Substitutions in an antibody Fv against an ASCH domain-containing protein

The surface covered by this antibody Fv combines strands, neighbouring loops and one side of a helix, and it presents polar, charged and hydrophobic side chains. It belongs to an ASCH domain-containing protein from Hyphomicrobiales. All structures and binding outcomes described here are computed predictions, not measurements.

Target sequence: MATVDTFFIQPFRTHRKRLVPGQRVLAKTKHHALRDGERLGRTAEGLAVIHVSADDETGEVSALDVLARHGLIPEEFEEQIRAL

Starting Fv: VH: QVQLVQSGAEVKKPGASVKVSCKASGYTFTDHNIHWVRQAPGQGLEWVGWIGAGVGQTFYAQKFRGRVTMTRDTSISTAYMELSRLRSDDTAVYYCAREIISESSFSSWLDPWGRGTLVTVSS VL: QAVLTQPPSVSGAPGQRVTISCTGSSSFNLRGKAVHWYQQLPGTAPKLLIYENNKRPSGVPDRFSGSKSGTSASLAITGLQAEDEADYYCQSSSWETNRTVFGGGTQLTVL

Predicted structure:
């Protein structure tokens, strides 16, 4: 079984005065994730750039890192990160 | 009404490919992921993957990587799943379903589901 | 096989209460994860029954209820009726790994 690294961007947008998750954007590498996160972060209300290492078959997480935060980040997201 | 209408049943030979469609109506298609889930006769639900209808990003279960391709056409609010190099154990009903993401927990569930498309693979 | 564990079958008489459990596995821990439930009547697509552990969509009778405790979730059906005879699936998701997981399903028989 193999561990895989996934890099993605989780944007947040305002809906009814709350920050809610938008549609995530997957990146092929850490560099692409950071580059695309910086670009999108200039116009987004908020976003986070995330790296996850997990078992490819089962999804069991071995590591999670928030590589960057831009703008407003919902407390609910930060709670989810802390609980992992 | 929110509705997902799937293409009709398919009969295929081993080694062929099949492409199933899922037309959405009653909501903003580009705001949600569409999941594909299959169910072999007498078996449980098996997750295949999802496509982000707005961005077009995909994520596939490891079992299907290399054989499945998910696409969408935003102009007609339609998602597609293509499965290649079919074998007899790919015989199943293939469902599409709209993902709803919780604003507080970021968990997600599927609502509604299409009625399913039976794909039969036989030699 | 299935990532979440459910009993393969449960049964009850009309009017009784039944419960269906859903537990994680070594590959997917339900701690901190919400659980959702689907009813699949024979020959039909699954239908959302319970979401976010214990919430009912409009049109689902209040005799269906869900609960979550630590690493385990439960669907309860009270006042059991013949039309409840169906397969029931639990489902969860991992936003951090982009994955959706299902239980193996439970066949409910009304005696």
């Amino acid at each position: 079984m193999a561990t895989v690294d996934t890099f993605f961007i989780q944007p947040f947008r305002t809906h009814r005065k709350r920050l809610v998750p938008g549609q995530r954007v997957l990146a092929k590498t850490k560099h692409h994730a950071l580059r695309d996160g910086e670009r999108l972060g200039r116009t987004a209300e908020g976003l986070a750039v995330i790296h996850v290492s997990a078992d490819d078959e089962t999804g069991e997480v071995s590591a999670l890192d928030v590589l960057a935060r831009h703008g407003l980040i919902p407390e609910e997201f930060e709670e989810q990160i802390r609980a992992l | 009404q929110v509705q997902l209408v799937q293409s009709g049943a398919e009969v295929k030979k081993p080694g062929a490919s099949v492409k199933v469609s899922c037309k959405a109506s009653g909501y903003t298609f580009t705001d949600h992921n569409i999941h594909w889930v299959r169910q072999a006769p007498g078996q449980g639900l098996e997750w295949v993957g999802w496509i982000g209808a707005g961005v077009g990003q995909t994520f596939y279960a490891q079992k299907f990587r290399g054989r499945v391709t998910m696409t969408r056409d935003t102009s007609i609010s339609t998602a597609y799943m293509e499965l290649s190099r079919l074998r007899s154990d790919d015989t199943a009903v293939y469902y599409c379903a709209r993902e709803i993401i919780s604003e507080s927990s970021f968990s997600s569930w599927l609502d509604p589901w299409g009625r399913g498309t039976l794909v039969t693979v036989s030699s | 096989q299935a990532v979440l564990t459910q009993p393969p079958s449960v049964s009850g008489a009309p009017g009784q209460r039944v419960t269906i459990s859903c537990t994680g596995s070594s590959s997917f821990n339900l701690r901190g994860k919400a659980v959702h439930w689907y009813q699949q009547l024979p020959g039909t697509a699954p239908k959302l029954l319970i979401y976010e552990n214990n919430k009912r969509p409009s049109g689902v009778p209040d005799r269906f209820s869900g609960s979550k405790s630590g690493t385990s979730a439960s669907l309860a059906i009270t006042g059991l009726q013949a039309e409840d005879e169906a397969d029931y699936y639990c489902q969860s998701s991992s936003w951090e790994t982009n994955r959706t997981v299902f239980g193996g399903g439970t066949q409910l028989t009304v005696l």

Binder residues are marked HC (heavy chain) or LC (light chain), and unmarked residues belong to the target. Numbering runs sequentially along each chain and follows no antibody scheme. Each round modifies the current lead, initially the starting Fv, and is compared with it.

(1) With LC Trp95→Leu in CDR-L3, predicted affinity decreases. The tryptophan lies against a largely hydrophobic patch formed by target Phe8, Ile50, Phe77, Gln80 and Ile81. Leucine keeps the backbone hydrogen bond to Arg24 and rests against that residue, but it gives up the patch, probably because it is too small to span the surface that the indole ring covers. Tryptophan is retained.

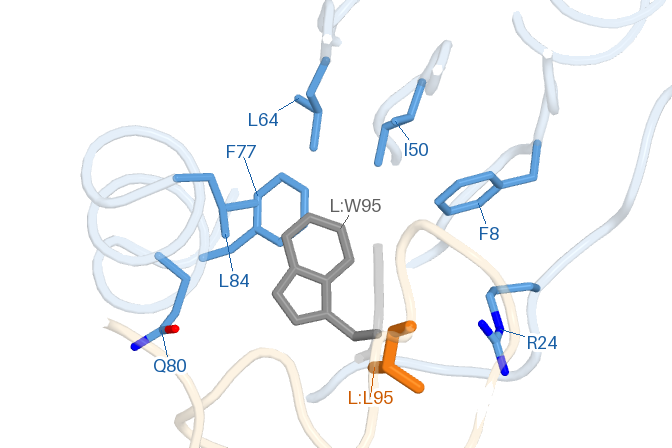
LC Trp95→Leu with target residues including Phe8, Arg24, Ile50 and Phe77, showing the old side chain in gray, the new one in orange and the target's residues in blue. In every panel, a dashed line is a polar contact in that particular model; some don't hold up in repeat predictions, and the text doesn't count them.

(2) HC Gly52→Asn, in CDR-H2, ranks better. Glycine only grazes target Gln23, whereas asparagine packs against it and hydrogen bonds both to it and to the Arg24 backbone. Nearby, HC Asn33 gains a hydrogen bond to Gln23 and HC Gln57 to the Leu26 backbone, although HC Gly54 loses its backbone bond to Gln23. An amide, able to donate and accept hydrogen bonds, appears well suited to this polar stretch. The variant becomes the current lead.

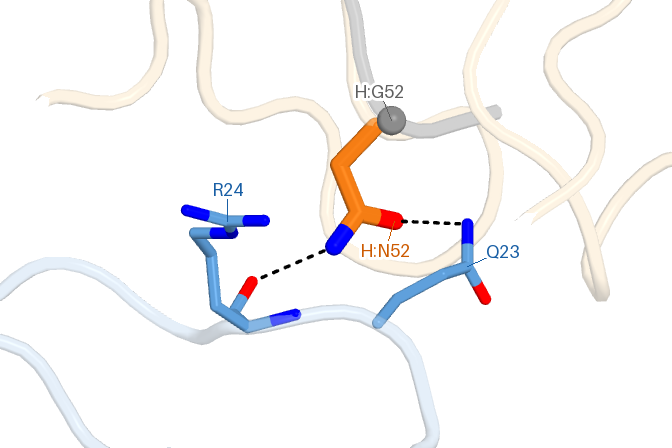
HC Gly52→Asn beside target Gln23 and Arg24.

(3) Predicted affinity is essentially unchanged by HC Ser104→Tyr in CDR-H3. Serine makes only marginal contact with target Arg18 and Glu76, while tyrosine lies against Arg18 and hydrogen bonds to it. The added contacts bring no evident benefit, perhaps because water competes for the arginine. The current lead keeps serine.

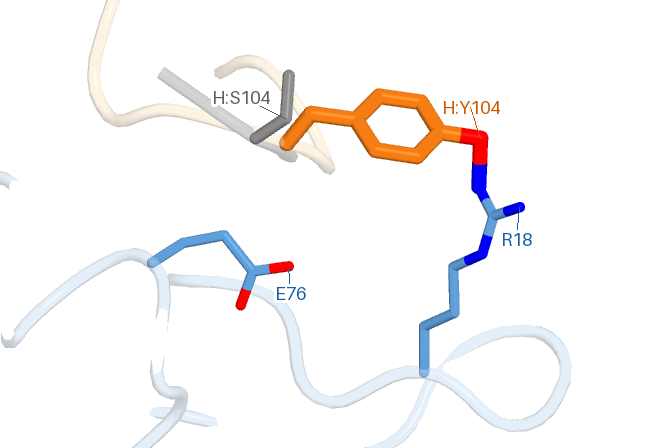
HC Ser104→Tyr with target Arg18 and Glu76.

(4) LC Asn98→Gln, in CDR-L3, gives higher predicted affinity. Both amides hydrogen bond to target Arg24, but the packing contact moves from Arg24 to Leu26. The extra methylene group plausibly lets the side chain reach this nonpolar neighbour while keeping its polar partner. The substitution is carried forward.

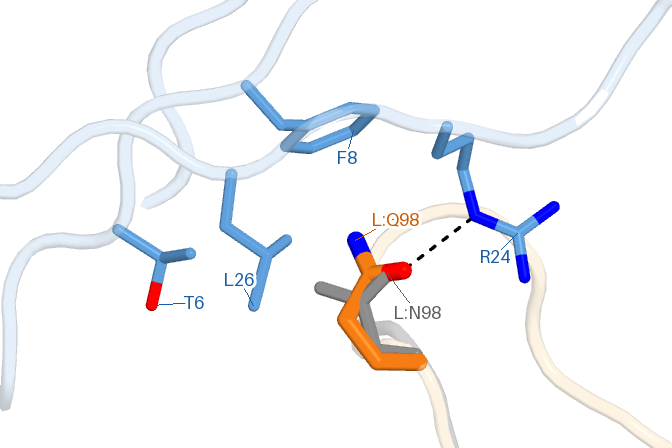
LC Asn98→Gln among target Thr6, Phe8, Arg24 and Leu26.

(5) This round combines HC Ala53→Pro in CDR-H2 with HC Ser104→Tyr and HC Phe106→Leu in CDR-H3, and predicted affinity increases. Proline, like alanine, scarcely reaches target Gln23, and tyrosine settles against Arg18. Leucine preserves the phenylalanine's contacts with Gln10, Pro21, Phe77 and Gln80 but not those with Phe12 and Glu76. Elsewhere, HC Glu103 gains a hydrogen bond to His15 and LC Gln98 packs against Arg24, while HC His32 loses a backbone bond to Gln23. Proline may stiffen its loop, or leucine may fit more easily, but no single substitution can be credited, and tyrosine alone is neutral in round 3. All three enter the current lead.

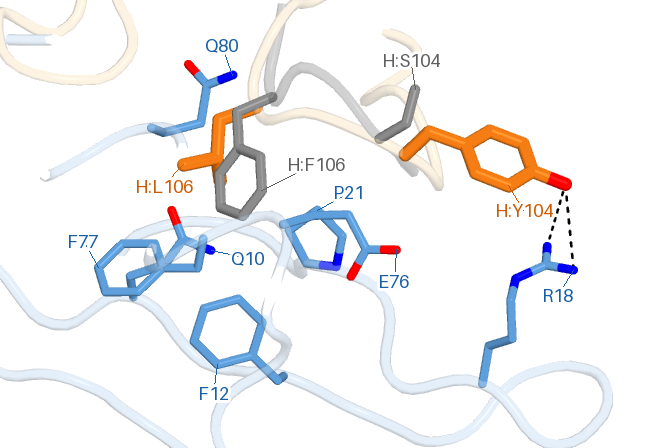
HC Phe106→Leu and HC Ser104→Tyr with target residues including Gln10, Arg18, Pro21, Phe77 and Gln80.

(6) The CDR-L3 substitution LC Thr97→Tyr ranks worse. Threonine touches target Gly59, and tyrosine extends that contact to Glu60 and Val61. Its neighbours gain contacts with Val52 and Phe8, but LC Trp95 loses its backbone hydrogen bond to Arg24 and LC Gln98 no longer packs against that residue. The ring may win its extra surface by displacing the loop. Threonine stays.

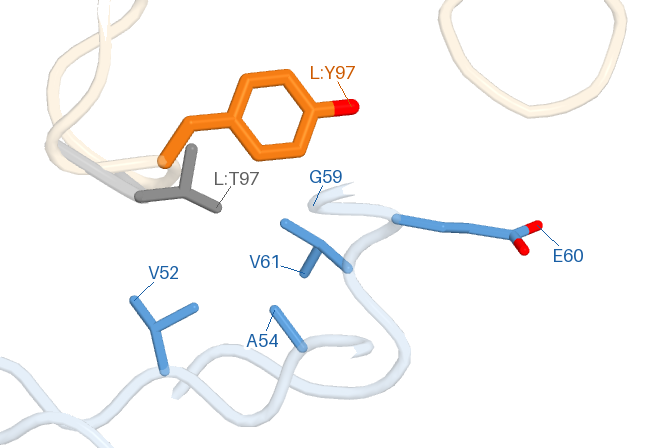
LC Thr97→Tyr near target Val52, Ala54, Gly59, Glu60 and Val61.

(7) HC Thr58→Ile, in CDR-H2, ranks about the same as the current lead. Either side chain only brushes target Leu26, so the added hydrophobicity seems to have little to act on. The substitution is not adopted.

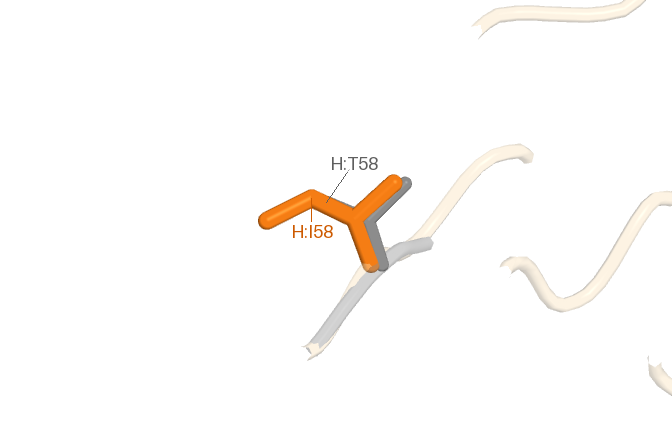
HC Thr58→Ile, with no target residue close enough to be drawn.

(8) Predicted affinity is lower when HC Glu103→Asp and HC Ser105→Asn in CDR-H3 accompany LC Gln98→Tyr. The shorter aspartate stays against target Val20 and gains a backbone hydrogen bond to Arg18, but loses the bond to His15. Asparagine, like serine, hardly meets the target. Tyrosine adds packing against Thr6 and Phe8 while giving up the hydrogen bond to Arg24, and HC Leu106 leaves Gln10 and Pro21. Either the shortened acid or the bulky ring could be responsible, and the round does not separate them. None is kept.

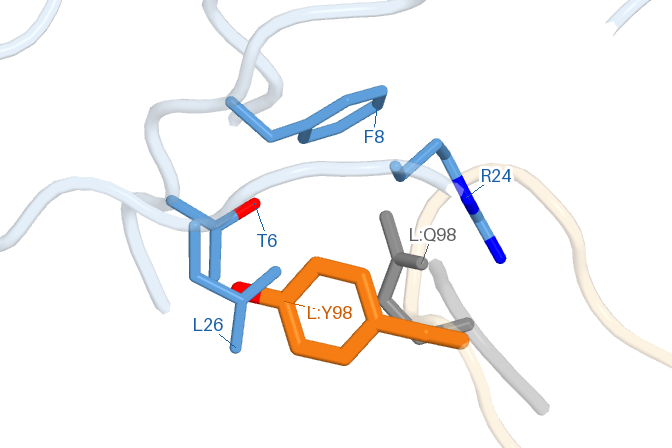
LC Gln98→Tyr with target Thr6, Phe8, Arg24 and Leu26.

(9) Together, HC Thr58→Trp, HC Tyr104→Lys and HC Ser105→Met leave predicted affinity about level. Tryptophan and methionine remain at the fringe of the interface. Lysine replaces the tyrosine's packing against target Arg18 with a nearby positive charge, which should be unfavourable, but it also forms a backbone hydrogen bond to Gln80, as does HC Leu106. Gains and losses may cancel. The current lead is unchanged.

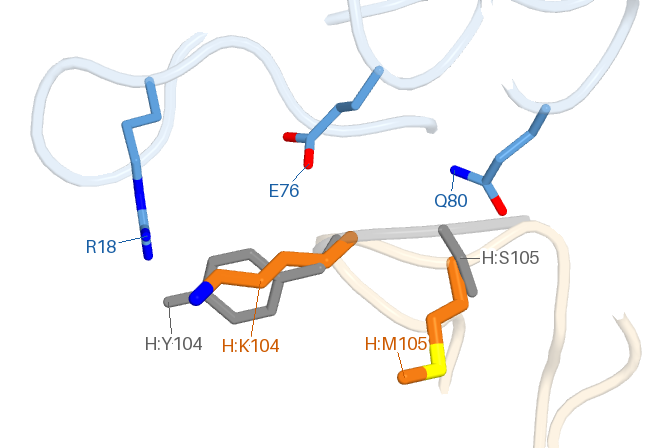
HC Tyr104→Lys and HC Ser105→Met with target Arg18, Glu76 and Gln80.

(10) A variant carrying HC His32→Phe in CDR-H1, LC Gly32→His in CDR-L1 and LC Gln98→Trp ranks worse. Phenylalanine remains marginal to target Gln23, and the new histidine reaches Ala83. Tryptophan covers Thr6, Phe8, Arg24 and Leu26 without hydrogen bonding to Arg24, which gains a salt bridge with HC Glu99. The parallel with round 8 suggests that a large ring fits poorly at LC position 98, although neither round isolates it. All three are set aside.

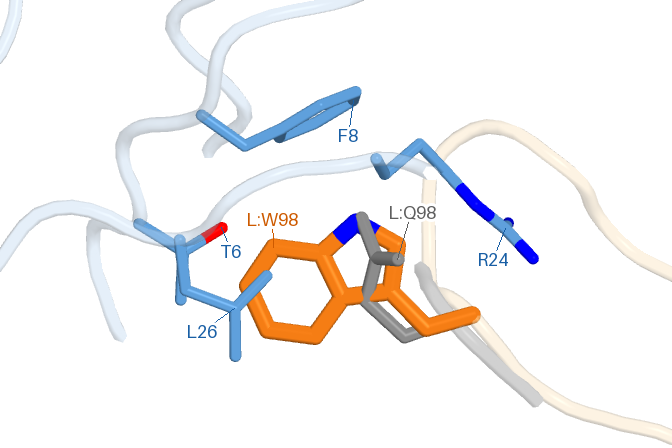
LC Gln98→Trp with target Thr6, Phe8, Arg24 and Leu26.

(11) Predicted affinity decreases with HC Ile101→Pro in CDR-H3. Isoleucine lies along target Pro21, Gly22 and Gln23, whereas proline keeps only a faint contact with Pro21. The hydrogen bond from HC Asn52 to Gln23 and the backbone bond from LC Trp95 to Arg24 also disappear. Proline probably both removes a useful packing surface and constrains the loop in a way that disturbs its neighbours. Isoleucine is retained.

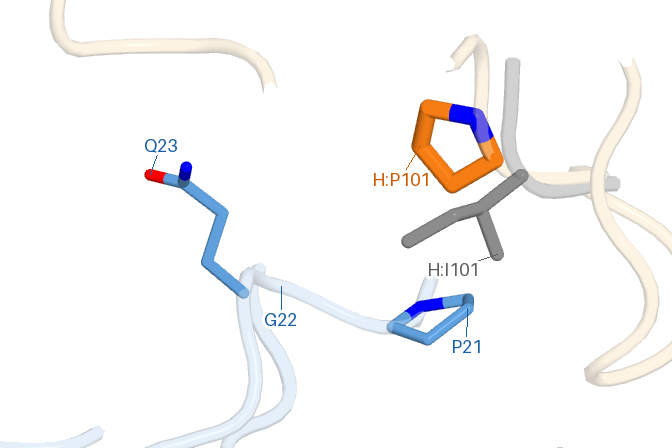
HC Ile101→Pro beside target Pro21, Gly22 and Gln23.

(12) HC Asp31→Gly, in CDR-H1, makes no appreciable difference to predicted affinity. Neither residue has more than a glancing contact with target Gln23, which suggests that the acidic side chain contributes little to the interface. The current lead keeps aspartate.

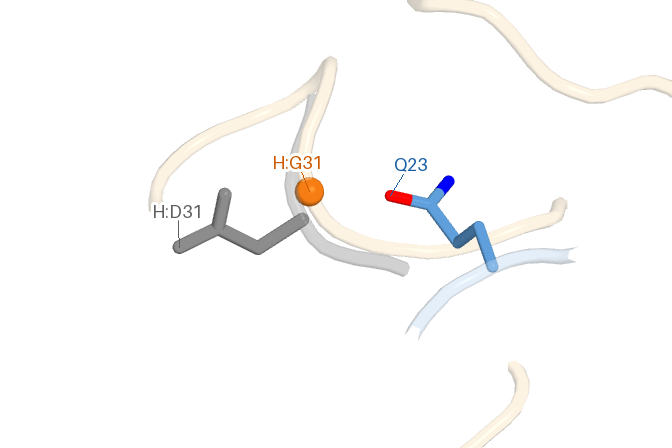
HC Asp31→Gly with target Gln23.

(13) For HC Asn33→His, also in CDR-H1, predicted affinity is lower. Asparagine hydrogen bonds to target Gln23, while histidine merely rests against it. Backbone hydrogen bonds from HC Thr30 to Gln23 and from LC Trp95 to Arg24 are lost as well. Although imidazole is polar, the larger ring apparently cannot reproduce the amide's geometry here. Asparagine stays.

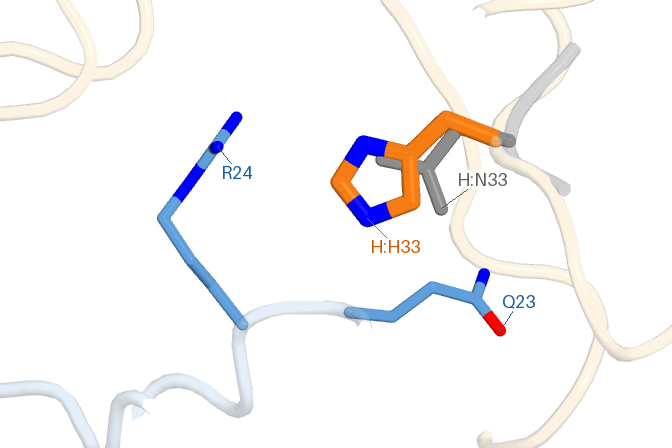
HC Asn33→His with target Gln23 and Arg24.

(14) HC Gln57→Phe, in CDR-H2, ranks worse. Glutamine packs against target Val25 and Leu26 and hydrogen bonds to the Leu26 backbone; phenylalanine keeps only the Val25 contact. Among other shifts, HC Leu106 again leaves Gln10 and Pro21. Even a hydrophobic stretch has a polar backbone, and the phenyl ring's inability to hydrogen bond to it is a likely cause. The substitution is dropped.

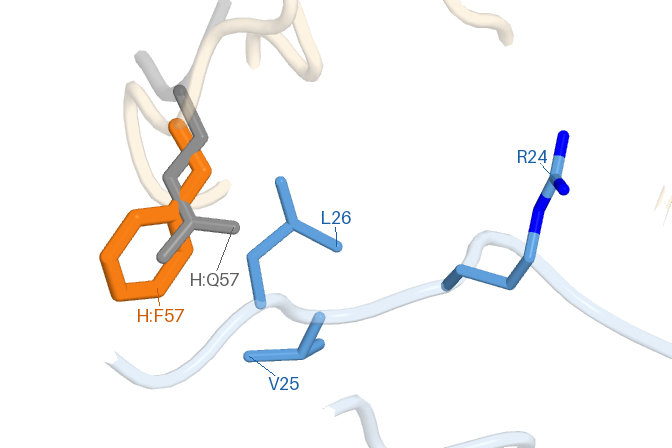
HC Gln57→Phe alongside target Arg24, Val25 and Leu26.

(15) Predicted affinity holds roughly steady with LC Ser27→Arg in CDR-L1. Serine sits against target Thr58, which the longer arginine only skims. This peripheral contact therefore seems to matter little, and the new charge finds no partner on the target. Serine is retained.

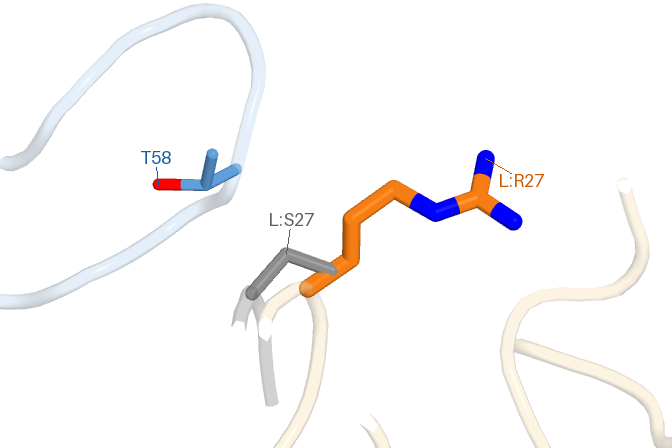
LC Ser27→Arg near target Thr58.

(16) LC Gln98→Leu ranks about level with the current lead. Leucine loses the hydrogen bond to target Arg24 but still packs against it, and exchanges Leu26 for Phe8. Arg24 loses its backbone bond with LC Trp95 and gains one with HC Leu106. A hydrogen bond from LC position 98 thus appears dispensable when a medium-sized side chain supplies suitable packing. Glutamine stays.

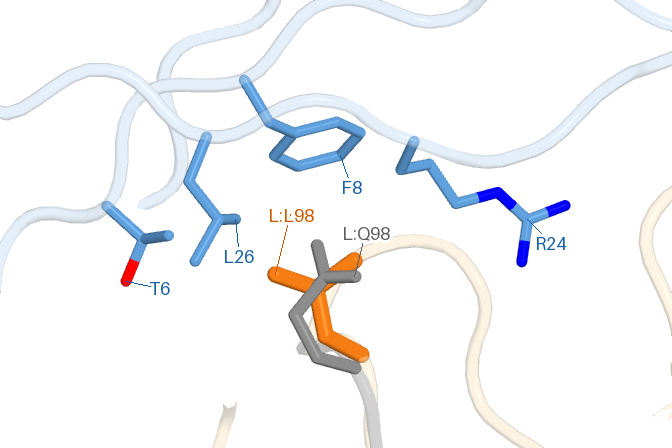
LC Gln98→Leu among target Thr6, Phe8, Arg24 and Leu26.

The best design overall is the lead from round 5, which carries HC Gly52→Asn, HC Ala53→Pro, HC Ser104→Tyr, HC Phe106→Leu and LC Asn98→Gln. It ranks far better than the starting Fv, and its interface is predicted with confidence.

Final Fv: VH: QVQLVQSGAEVKKPGASVKVSCKASGYTFTDHNIHWVRQAPGQGLEWVGWINPGVGQTFYAQKFRGRVTMTRDTSISTAYMELSRLRSDDTAVYYCAREIISEYSLSSWLDPWGRGTLVTVSS VL: QAVLTQPPSVSGAPGQRVTISCTGSSSFNLRGKAVHWYQQLPGTAPKLLIYENNKRPSGVPDRFSGSKSGTSASLAITGLQAEDEADYYCQSSSWETQRTVFGGGTQLTVL

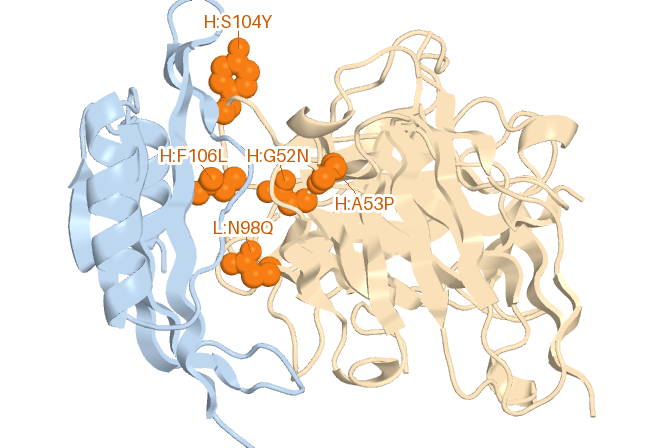
The whole final complex, with the target in pale blue, the binder in pale orange and side chains that differ from the start as orange spheres.

Against this target, the predictions favor a binder that holds the segment from Pro21 to Leu26 with well-placed amides: HC Asn33 and HC Asn52 at Gln23, and HC Gln57 at the Leu26 backbone. They also favor a branched hydrophobic side chain, HC Ile101, along Pro21 to Gln23, and a large aromatic one, LC Trp95, on the patch around Phe8, Phe77 and Ile81. At LC position 98, glutamine ranks above asparagine and leucine does about as well, pointing to a medium-sized side chain that reaches both Arg24 and a hydrophobic neighbour. HC Pro53, HC Tyr104 and HC Leu106 are supported only as a group. HC positions 31 and 58 and LC position 27 tolerate the substitutions tried without benefiting from them.

The predictions disfavor shrinking LC Trp95 to leucine, placing proline at HC position 101, and introducing rings at HC positions 33 and 57, LC position 97 and possibly LC position 98. Covering more of the target does not by itself raise predicted affinity, particularly when it disturbs the contacts around Gln23 and Arg24.